# Design review: a nanobody against an EVE domain protein

The target is an EVE domain-containing protein from Natranaerobius thermophilus, and the sequence used may be a single domain of it. The site combines a helical stretch of charged and hydrophobic residues with a strand and neighbouring loops.

Target sequence: MYYIFIVNDYMLGDQVIPGKEIVDKLLNNNIWLFHSGTPNLKKIKPKDEAIIYIAGKGNRFFYANIIVEDQIKEYSLNMDIDDKFLDMFYLSCPIQVINIWSKPVYIHDIKEKLNFITDKKNYGLFFRQSTKIINKEDYHKIIEQGNNQN

Starting nanobody (VHH): QVQLVESGGGSVQAGGSLRLSCAASGTTSDLFMFGWFRQAPGKEREGVAALIKPRRSAYYADSVKGRFTVSLDNAKNTVYLQMNSLKPEDTALYYCAAAKPPSPDFLSPSSYDYWGQGTQVTVSA

Folding the sequences together gives this model.
């Protein structure tokens, strides 16, 4: 299966944890985190692949791709992220980080090529969940663009 | 189908200690957030402490920090509130609460699905 994992800024009362900061910490620790309401939790399996999309104003780009290494489980690890975030996102799986693109793939530069974006003007509607299943063709289009730019 | 039963309340002089227990029964495997609340006569129910699984993070109202400790015995499905250095203003009916998903509003009563009937704590001057 091929996925997009979508991360936005996390609002924690008056505090905001930037989505890119979250992603960088997860990738550095070779782990991905989920909350109980994350879509596709029961479908995500070892050897599934995901592209990381950082949503929100000032971002809106594909940043990295990973392989899921093991099934999603509860975890009790500590990380350099606010404890309240870690308590909400208490499900995890180990990941293998394949690419991190220093020149990320901005959605505006690729949206016309992607089949899962059926409304190119309102492309944001397709990034409103935290996980999304996509087909192999769209997955590889994004990978190819990211690799060509780096 | 979750039942919560508090115990351990009673009367103590200021400066004393009490340990409250909250035994959870029923379909408890999906409970990830536990809270202690209290309500004094004529006042709104207020959050005292919360414990969130699986990391067992503990959170406290400012009025009880350093004096109260929340803990969990997962094998017994029992949550504890150790109350030290008790003050007359701690006098209240103490409630245990639980919720399946954790919530960032963990000291808010609206974040909890299951409630006990309460145990009285009275602290005399």
């Amino acid at each position: 299966m091929y996925y997009i994992f979508i991360v936005n800024d996390y609002m924690l009362g008056d505090q905001v944890i930037p989505g890119k900061e979250i992603v960088d910490k997860l990738l550095n620790n070779n782990i991905w985190l989920f909350h109980s309401g994350t879509p596709n939790l029961k479908k995500i399996k070892p050897k599934d692949e995901a592209i990381i999309y950082i949503a929100g104003k000032g971002n809106r780009f594909f940043y990295a791709n990973i392989i899921v290494e093991d099934q999603i489980k509860e975890y009790s690890l500590n990380m350099d992220i606010d404890d309240k975030f870690l308590d909400m996102f208490y499900l995890s799986c180990p990941i293998q980080v394949i690419n991190i693109w220093s020149k990320p793939v901005y959605i505006h530069d690729i949206k016309e090529k992607l089949n899962f974006i059926t409304d190119k003007k309102n492309y944001g509607l397709f990034f409103r969940q935290s996980t999304k299943i996509i087909n192999k063709e769209d997955y590889h289009k994004i990978i190819e663009q990211g690799n060509n730019q780096n | 189908q979750v039942q919560l039963v508090e115990s351990g309340g009673g009367s103590v002089q200021a400066g004393g200690s009490l340990r409250l227990s909250c035994a959870a029964s029923g379909t408890t495997s999906d409970l990830f957030m536990f809270g202690w609340f209290r309500q004094a006569p004529g006042k709104e129910r207020e959050g005292v402490a919360a414990l969130i699984k699986p990391r067992r993070s503990a959170y406290y109202a400012d009025s009880v920090k350093g004096r109260f400790t929340v803990s969990l015995d997962n094998a017994k499905n029992t949550v504890y509130l150790q109350m030290n250095s008790l003050k007359p203003e701690d006098t209240a009916l103490y409630y245990c609460a639980a919720a399946k998903p954790p919530s960032p509003d963990f000291l808010s009563p609206s974040s909890y699905d299951y409630w006990g009937q309460g145990t009285q704590v009275t602290v005399s001057a």

Every structure and outcome here is a prediction, with no binding measurement behind it. Numbering runs sequentially along each chain and follows no antibody scheme.

## P104L

Changing binder Pro104 to leucine ranks higher than the start, making this variant the current lead. In CDR3, proline only grazes target Met88, whereas leucine lies against target Leu12, Lys84 and Met88, probably covering more nonpolar surface. Binder Pro54 also gains contact with target Ser76.

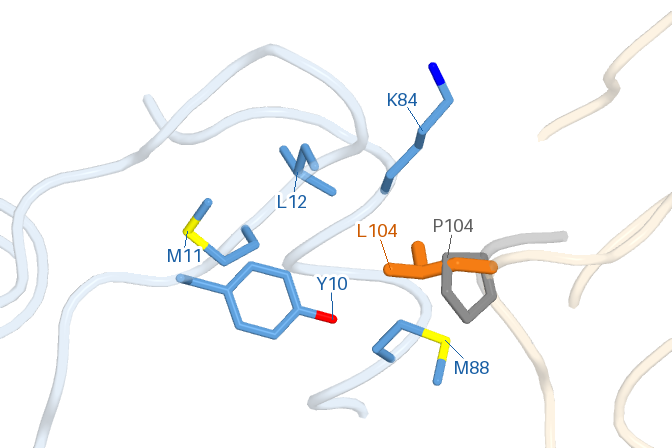
P104L, with the old side chain gray, the new one orange, and target Tyr10, Met11, Leu12, Lys84 and Met88 blue. Throughout, dashed lines are the polar contacts of just the one model drawn; a bond that most other predictions lack is treated as absent in the text.

## Y59A

Y59A, in CDR2, ranks far lower than the current lead. The tyrosine rests against target Lys84 and hydrogen-bonds to target Asp87. Alanine has neither the ring nor the hydroxyl, which may be why the variant has no reliable modelled placement.

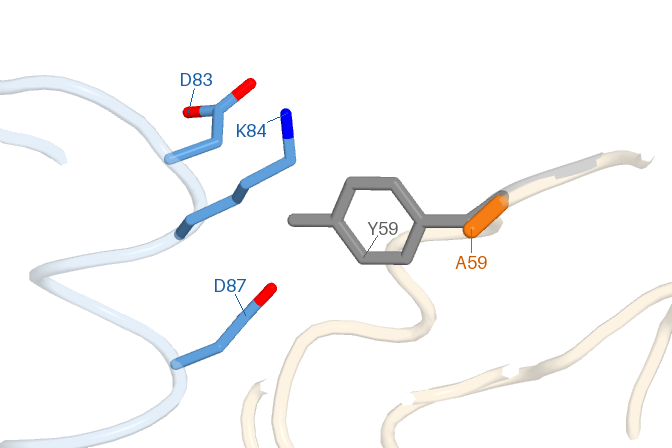
Y59A overlaid on the earlier pose, beside target Asp83, Lys84 and Asp87.

## T28V, P101K and L104P

Together, T28V, P101K and L104P are predicted to diminish binding. Binder position 28, in CDR1, makes no stable contact either way, and Lys101 loses proline's faint touch on target Ser36. Pro104 keeps target Met88 but gives up Leu12 and Lys84, a plausible cause that this combination cannot isolate.

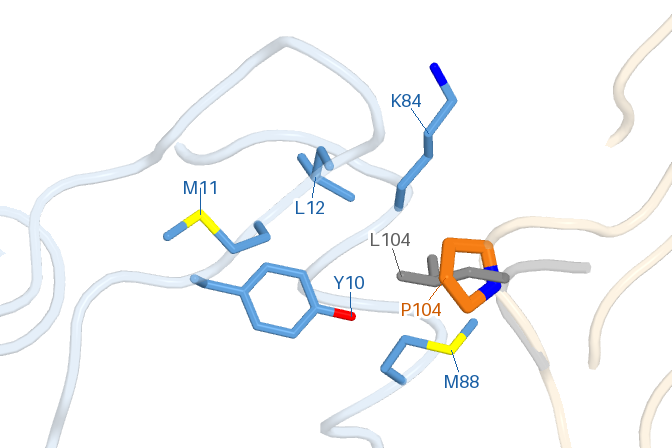
L104P with target Tyr10, Met11, Leu12, Lys84 and Met88.

## L104M

With L104M alone, the design ranks far lower. No dependable complex emerges to compare with leucine's fit against target Leu12, Lys84 and Met88. Methionine is also hydrophobic, so leucine's branched, less flexible shape may be what matters.

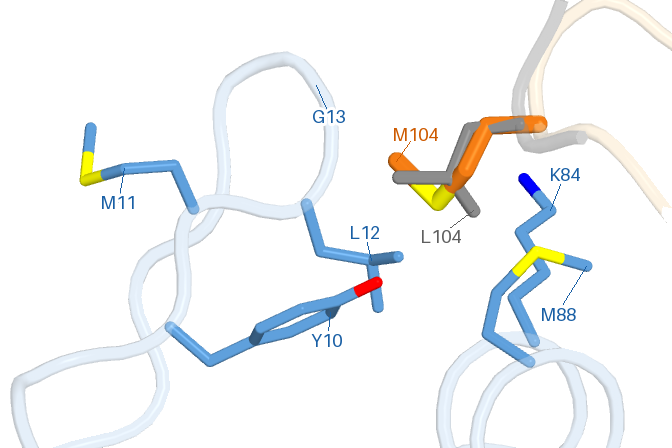
L104M with target Tyr10 through Gly13, Lys84 and Met88.

## F32K, I52G and L104P

Combining F32K, I52G and L104P is predicted to diminish binding sharply. The binder loses a CDR1 ring lying against target Glu74 and Tyr90, a CDR2 side chain against target Asp87, and the CDR3 leucine. Its placement becomes uncertain, and the blame cannot be divided.

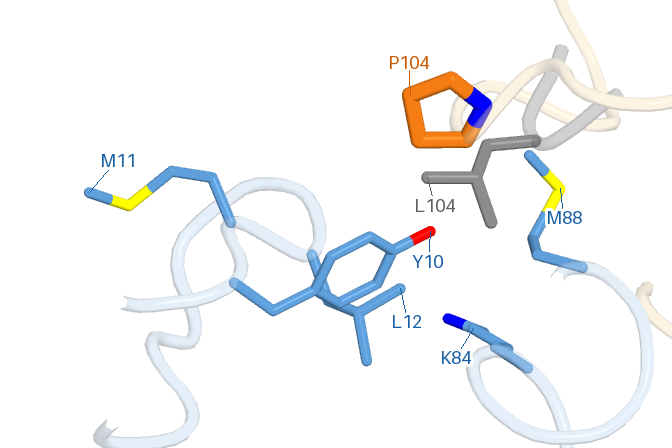
L104P near target Tyr10, Met11, Leu12, Lys84 and Met88.

## I52K and Y59V

The variant carrying I52K and Y59V ranks far lower. Both original residues contact target Asp87. Lysine could in principle pair with that carboxylate, but no credible pose supports this, and valine cannot supply tyrosine's hydrogen bond.

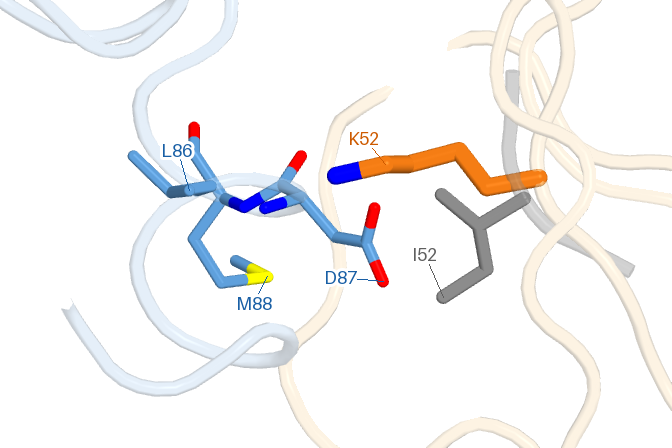
I52K overlaid on the earlier pose, beside target Leu86, Asp87 and Met88.

## S103N

S103N ranks far below the current lead. Binder Ser103, in CDR3, only brushes target Met88, yet the asparagine variant cannot be placed reliably. The contacts do not explain a loss this large.

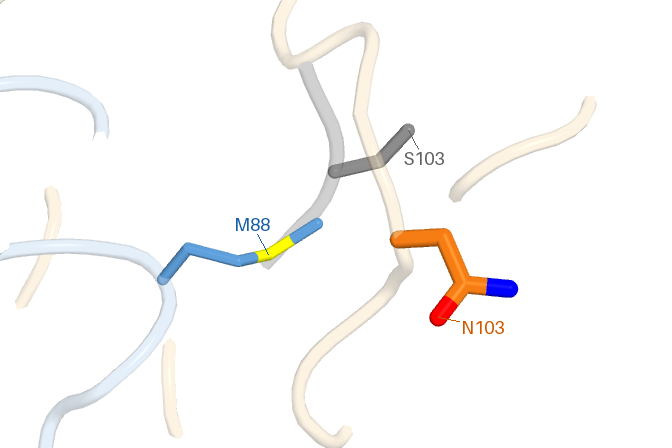
S103N beside target Met88.

## I52V

A large drop in predicted binding follows I52V. Binder Ile52 sits against target Asp87, and shortening it by one carbon leaves the pose unresolved. This suggests a close steric fit.

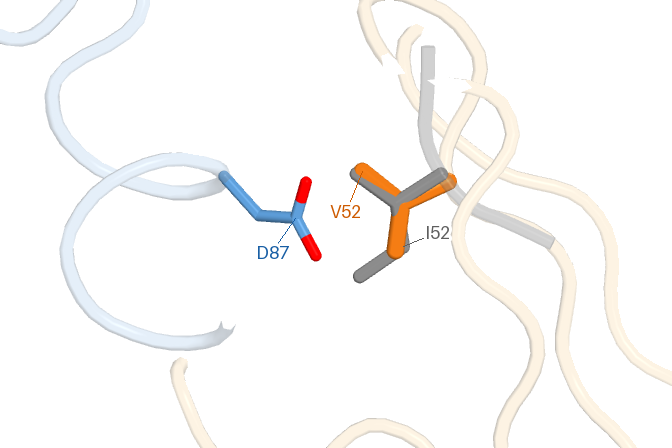
I52V beside target Asp87.

## F32L and Y59W

F32L with Y59W ranks far lower. Leucine removes the aromatic face next to target Glu74 and Tyr90, while tryptophan puts a bulkier ring where tyrosine meets target Lys84 and Asp87. The modelled complex is unreliable, and either change could be responsible.

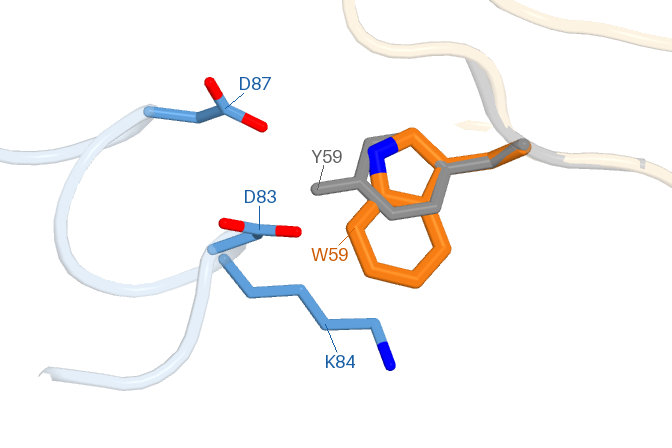
Y59W overlaid on the earlier pose, beside target Asp83, Lys84 and Asp87.

## P101H, S103N and S111K

The CDR3 changes P101H, S103N and S111K are predicted to boost binding, and all join Leu104 in the current lead. Binder His101 hydrogen-bonds to target Ser36, which proline only skims. Asn103 still has marginal contact with target Met88, and binder position 111 has no lasting contact before or after.

The new hydrogen bond is the most visible explanation, though no variant isolates it. Since S103N alone ranks far lower, its effect appears to depend on the accompanying changes.

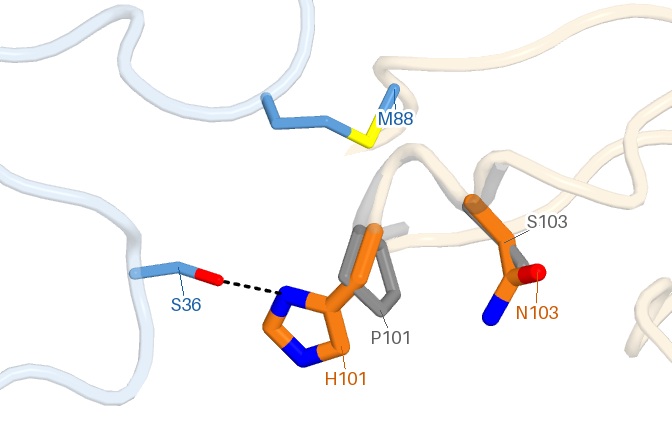
P101H and S103N with target Ser36 and Met88.

## Y59W and L104P

Pairing Y59W with L104P ranks far lower than the updated lead. Binder Trp59 retains contact with target Lys84 and a hydrogen bond to Asp87, and also reaches Asp83. Binder Pro104 keeps target Met88 but loses Tyr10 and Leu12, which leucine reaches in this lead. That loss fits the earlier preference for leucine, although tryptophan may carry its own cost.

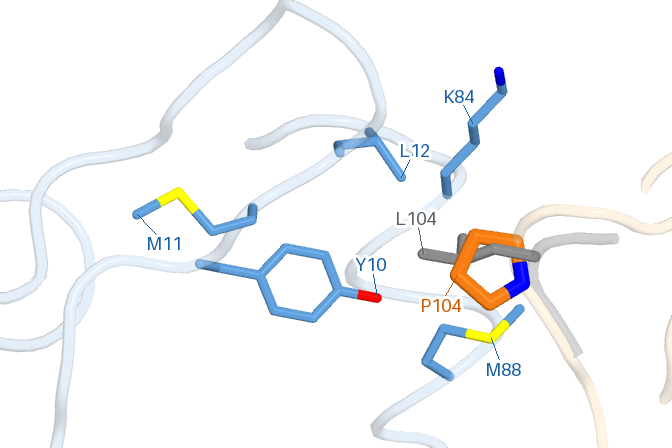
L104P alongside target Tyr10, Met11, Leu12, Lys84 and Met88.

## F32K

F32K ranks about level with the current lead and is not carried forward. Lysine replaces the ring's contact with target Glu74 by a salt bridge and still leans on target Tyr90, while binder Arg55 picks up a hydrogen bond to the backbone of target Leu77. The charge pair may simply offset the lost aromatic surface.

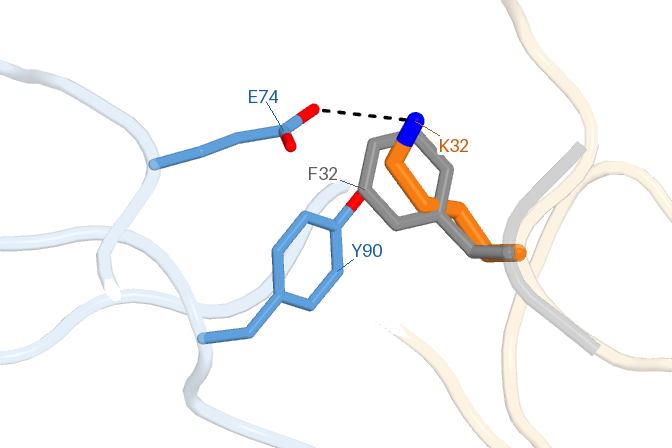
F32K with target Glu74 and Tyr90.

## F32H and K53R

F32H and K53R together rank higher, and both enter the current lead. Binder His32 preserves the ring contacts with target Glu74 and Tyr90 and adds a hydrogen bond to Glu74. In CDR2, Arg53 forms a salt bridge with the same glutamate, where lysine has no persistent contact. Giving this carboxylate polar partners while keeping a ring probably helps, but neither change can be credited alone.

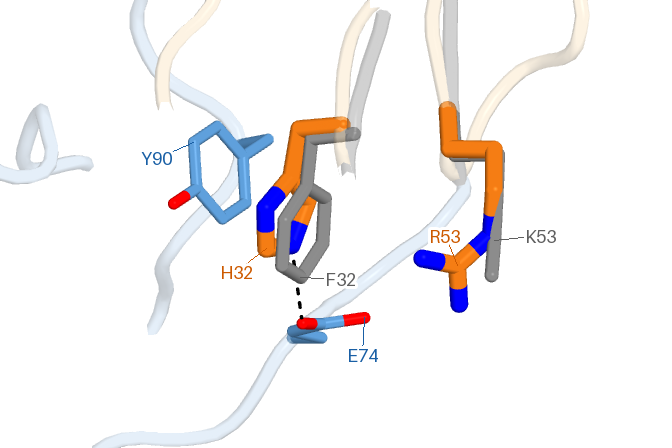
F32H and K53R with target Glu74 and Tyr90.

## R55Q and L104E

R55Q plus L104E is predicted to diminish binding greatly. Binder Arg55, in CDR2, forms salt bridges with target Asp83 and Asp87, lies along Ser76 and Leu86, and hydrogen-bonds to the Leu77 backbone. Neutral glutamine trades all this for a hydrogen bond to the backbone of target Tyr75.

Binder Glu104 hydrogen-bonds to target Tyr10 and keeps Met88, but loses Leu12 and Lys84. Lost charge pairing and reduced nonpolar contact may both contribute.

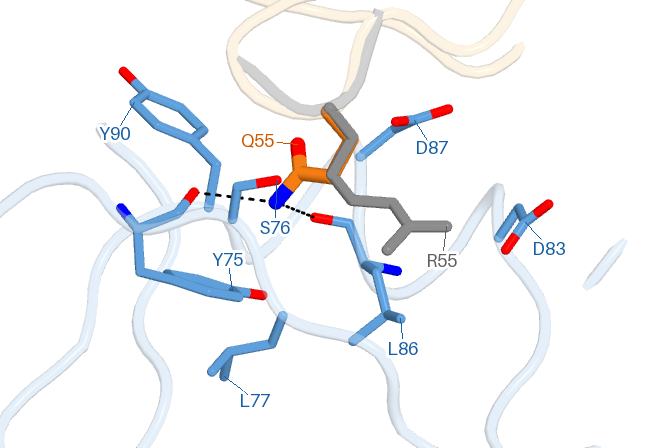
R55Q with target Tyr75, Ser76, Leu77, Asp83, Leu86, Asp87 and Tyr90.

## S57R and Y59F

The design ranks far lower with S57R and Y59F. Each change removes a CDR2 hydroxyl from a residue that hydrogen-bonds to target Asp87, and no trustworthy pose remains. The missing bonds, or crowding by arginine, could account for this.

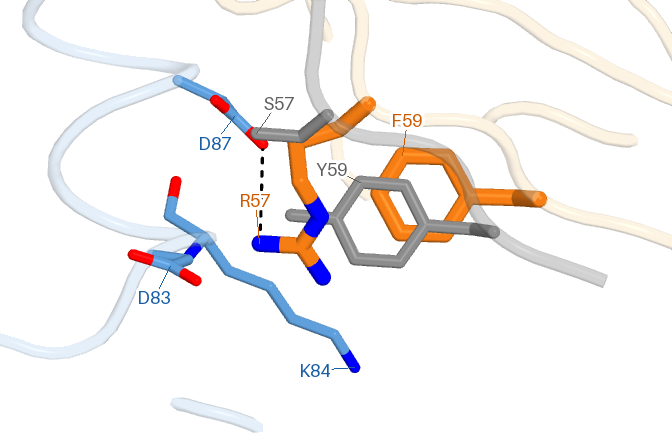
S57R and Y59F with target Asp83, Lys84 and Asp87.

## R55Y and Y59W

Introducing R55Y and Y59W ranks far lower. The nanobody adopts a different pose, in which neither position contacts target Asp87. Binder Tyr55 instead meets target Asp70, Lys73, Tyr75, Cys93 and Pro94 and hydrogen-bonds to Ser92, while binder Trp59 bonds to the backbone of target Asn29. These new contacts apparently do not make up for the original network.

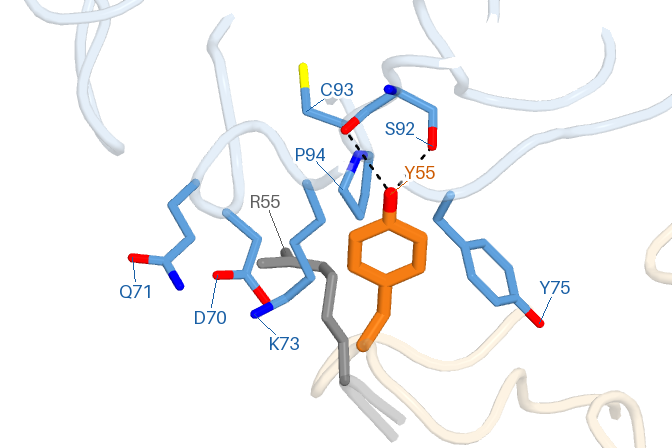
R55Y, with the earlier binder overlaid on the variant's pose, among target Asp70, Gln71, Lys73, Tyr75, Ser92, Cys93 and Pro94.

## The resulting design

The best design carries F32H, K53R, P101H, S103N, P104L and S111K. It ranks far higher than the start, and its interface is predicted with confidence.

Final sequence: QVQLVESGGGSVQAGGSLRLSCAASGTTSDLHMFGWFRQAPGKEREGVAALIRPRRSAYYADSVKGRFTVSLDNAKNTVYLQMNSLKPEDTALYYCAAAKHPNLDFLSPSKYDYWGQGTQVTVSA

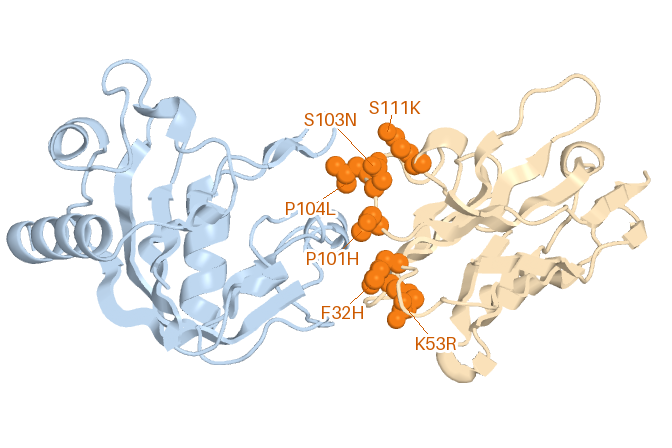
The whole final complex, with the target pale blue, the binder pale orange and side chains that differ from the start as orange spheres.

## What this target wants from a binder

The predictions favor a CDR2 built around target Asp87. Binder Arg55 supplies positive charge to it and to target Asp83, Ser57 and Tyr59 offer hydrogen bonds, and Ile52 provides a close fit. At target Glu74, they favor a hydrogen-bonding ring, binder His32, together with Arg53.

In CDR3, they favor Leu104 against target Tyr10, Leu12, Lys84 and Met88, flanked by the nonpolar binder residues Pro102 and Phe106. Binder His101 offers a polar partner to target Ser36, though its benefit is seen only alongside Asn103 and Lys111.

The clearest changes to avoid are Y59A, I52V, proline or methionine at binder position 104, and S103N on its own. Every variant replacing binder Arg55, Ser57 or Tyr59 ranks far lower, although most of that evidence comes from combined changes. Even conservative substitutions can be costly here, so the predictions favor preserving side-chain shape as well as chemistry.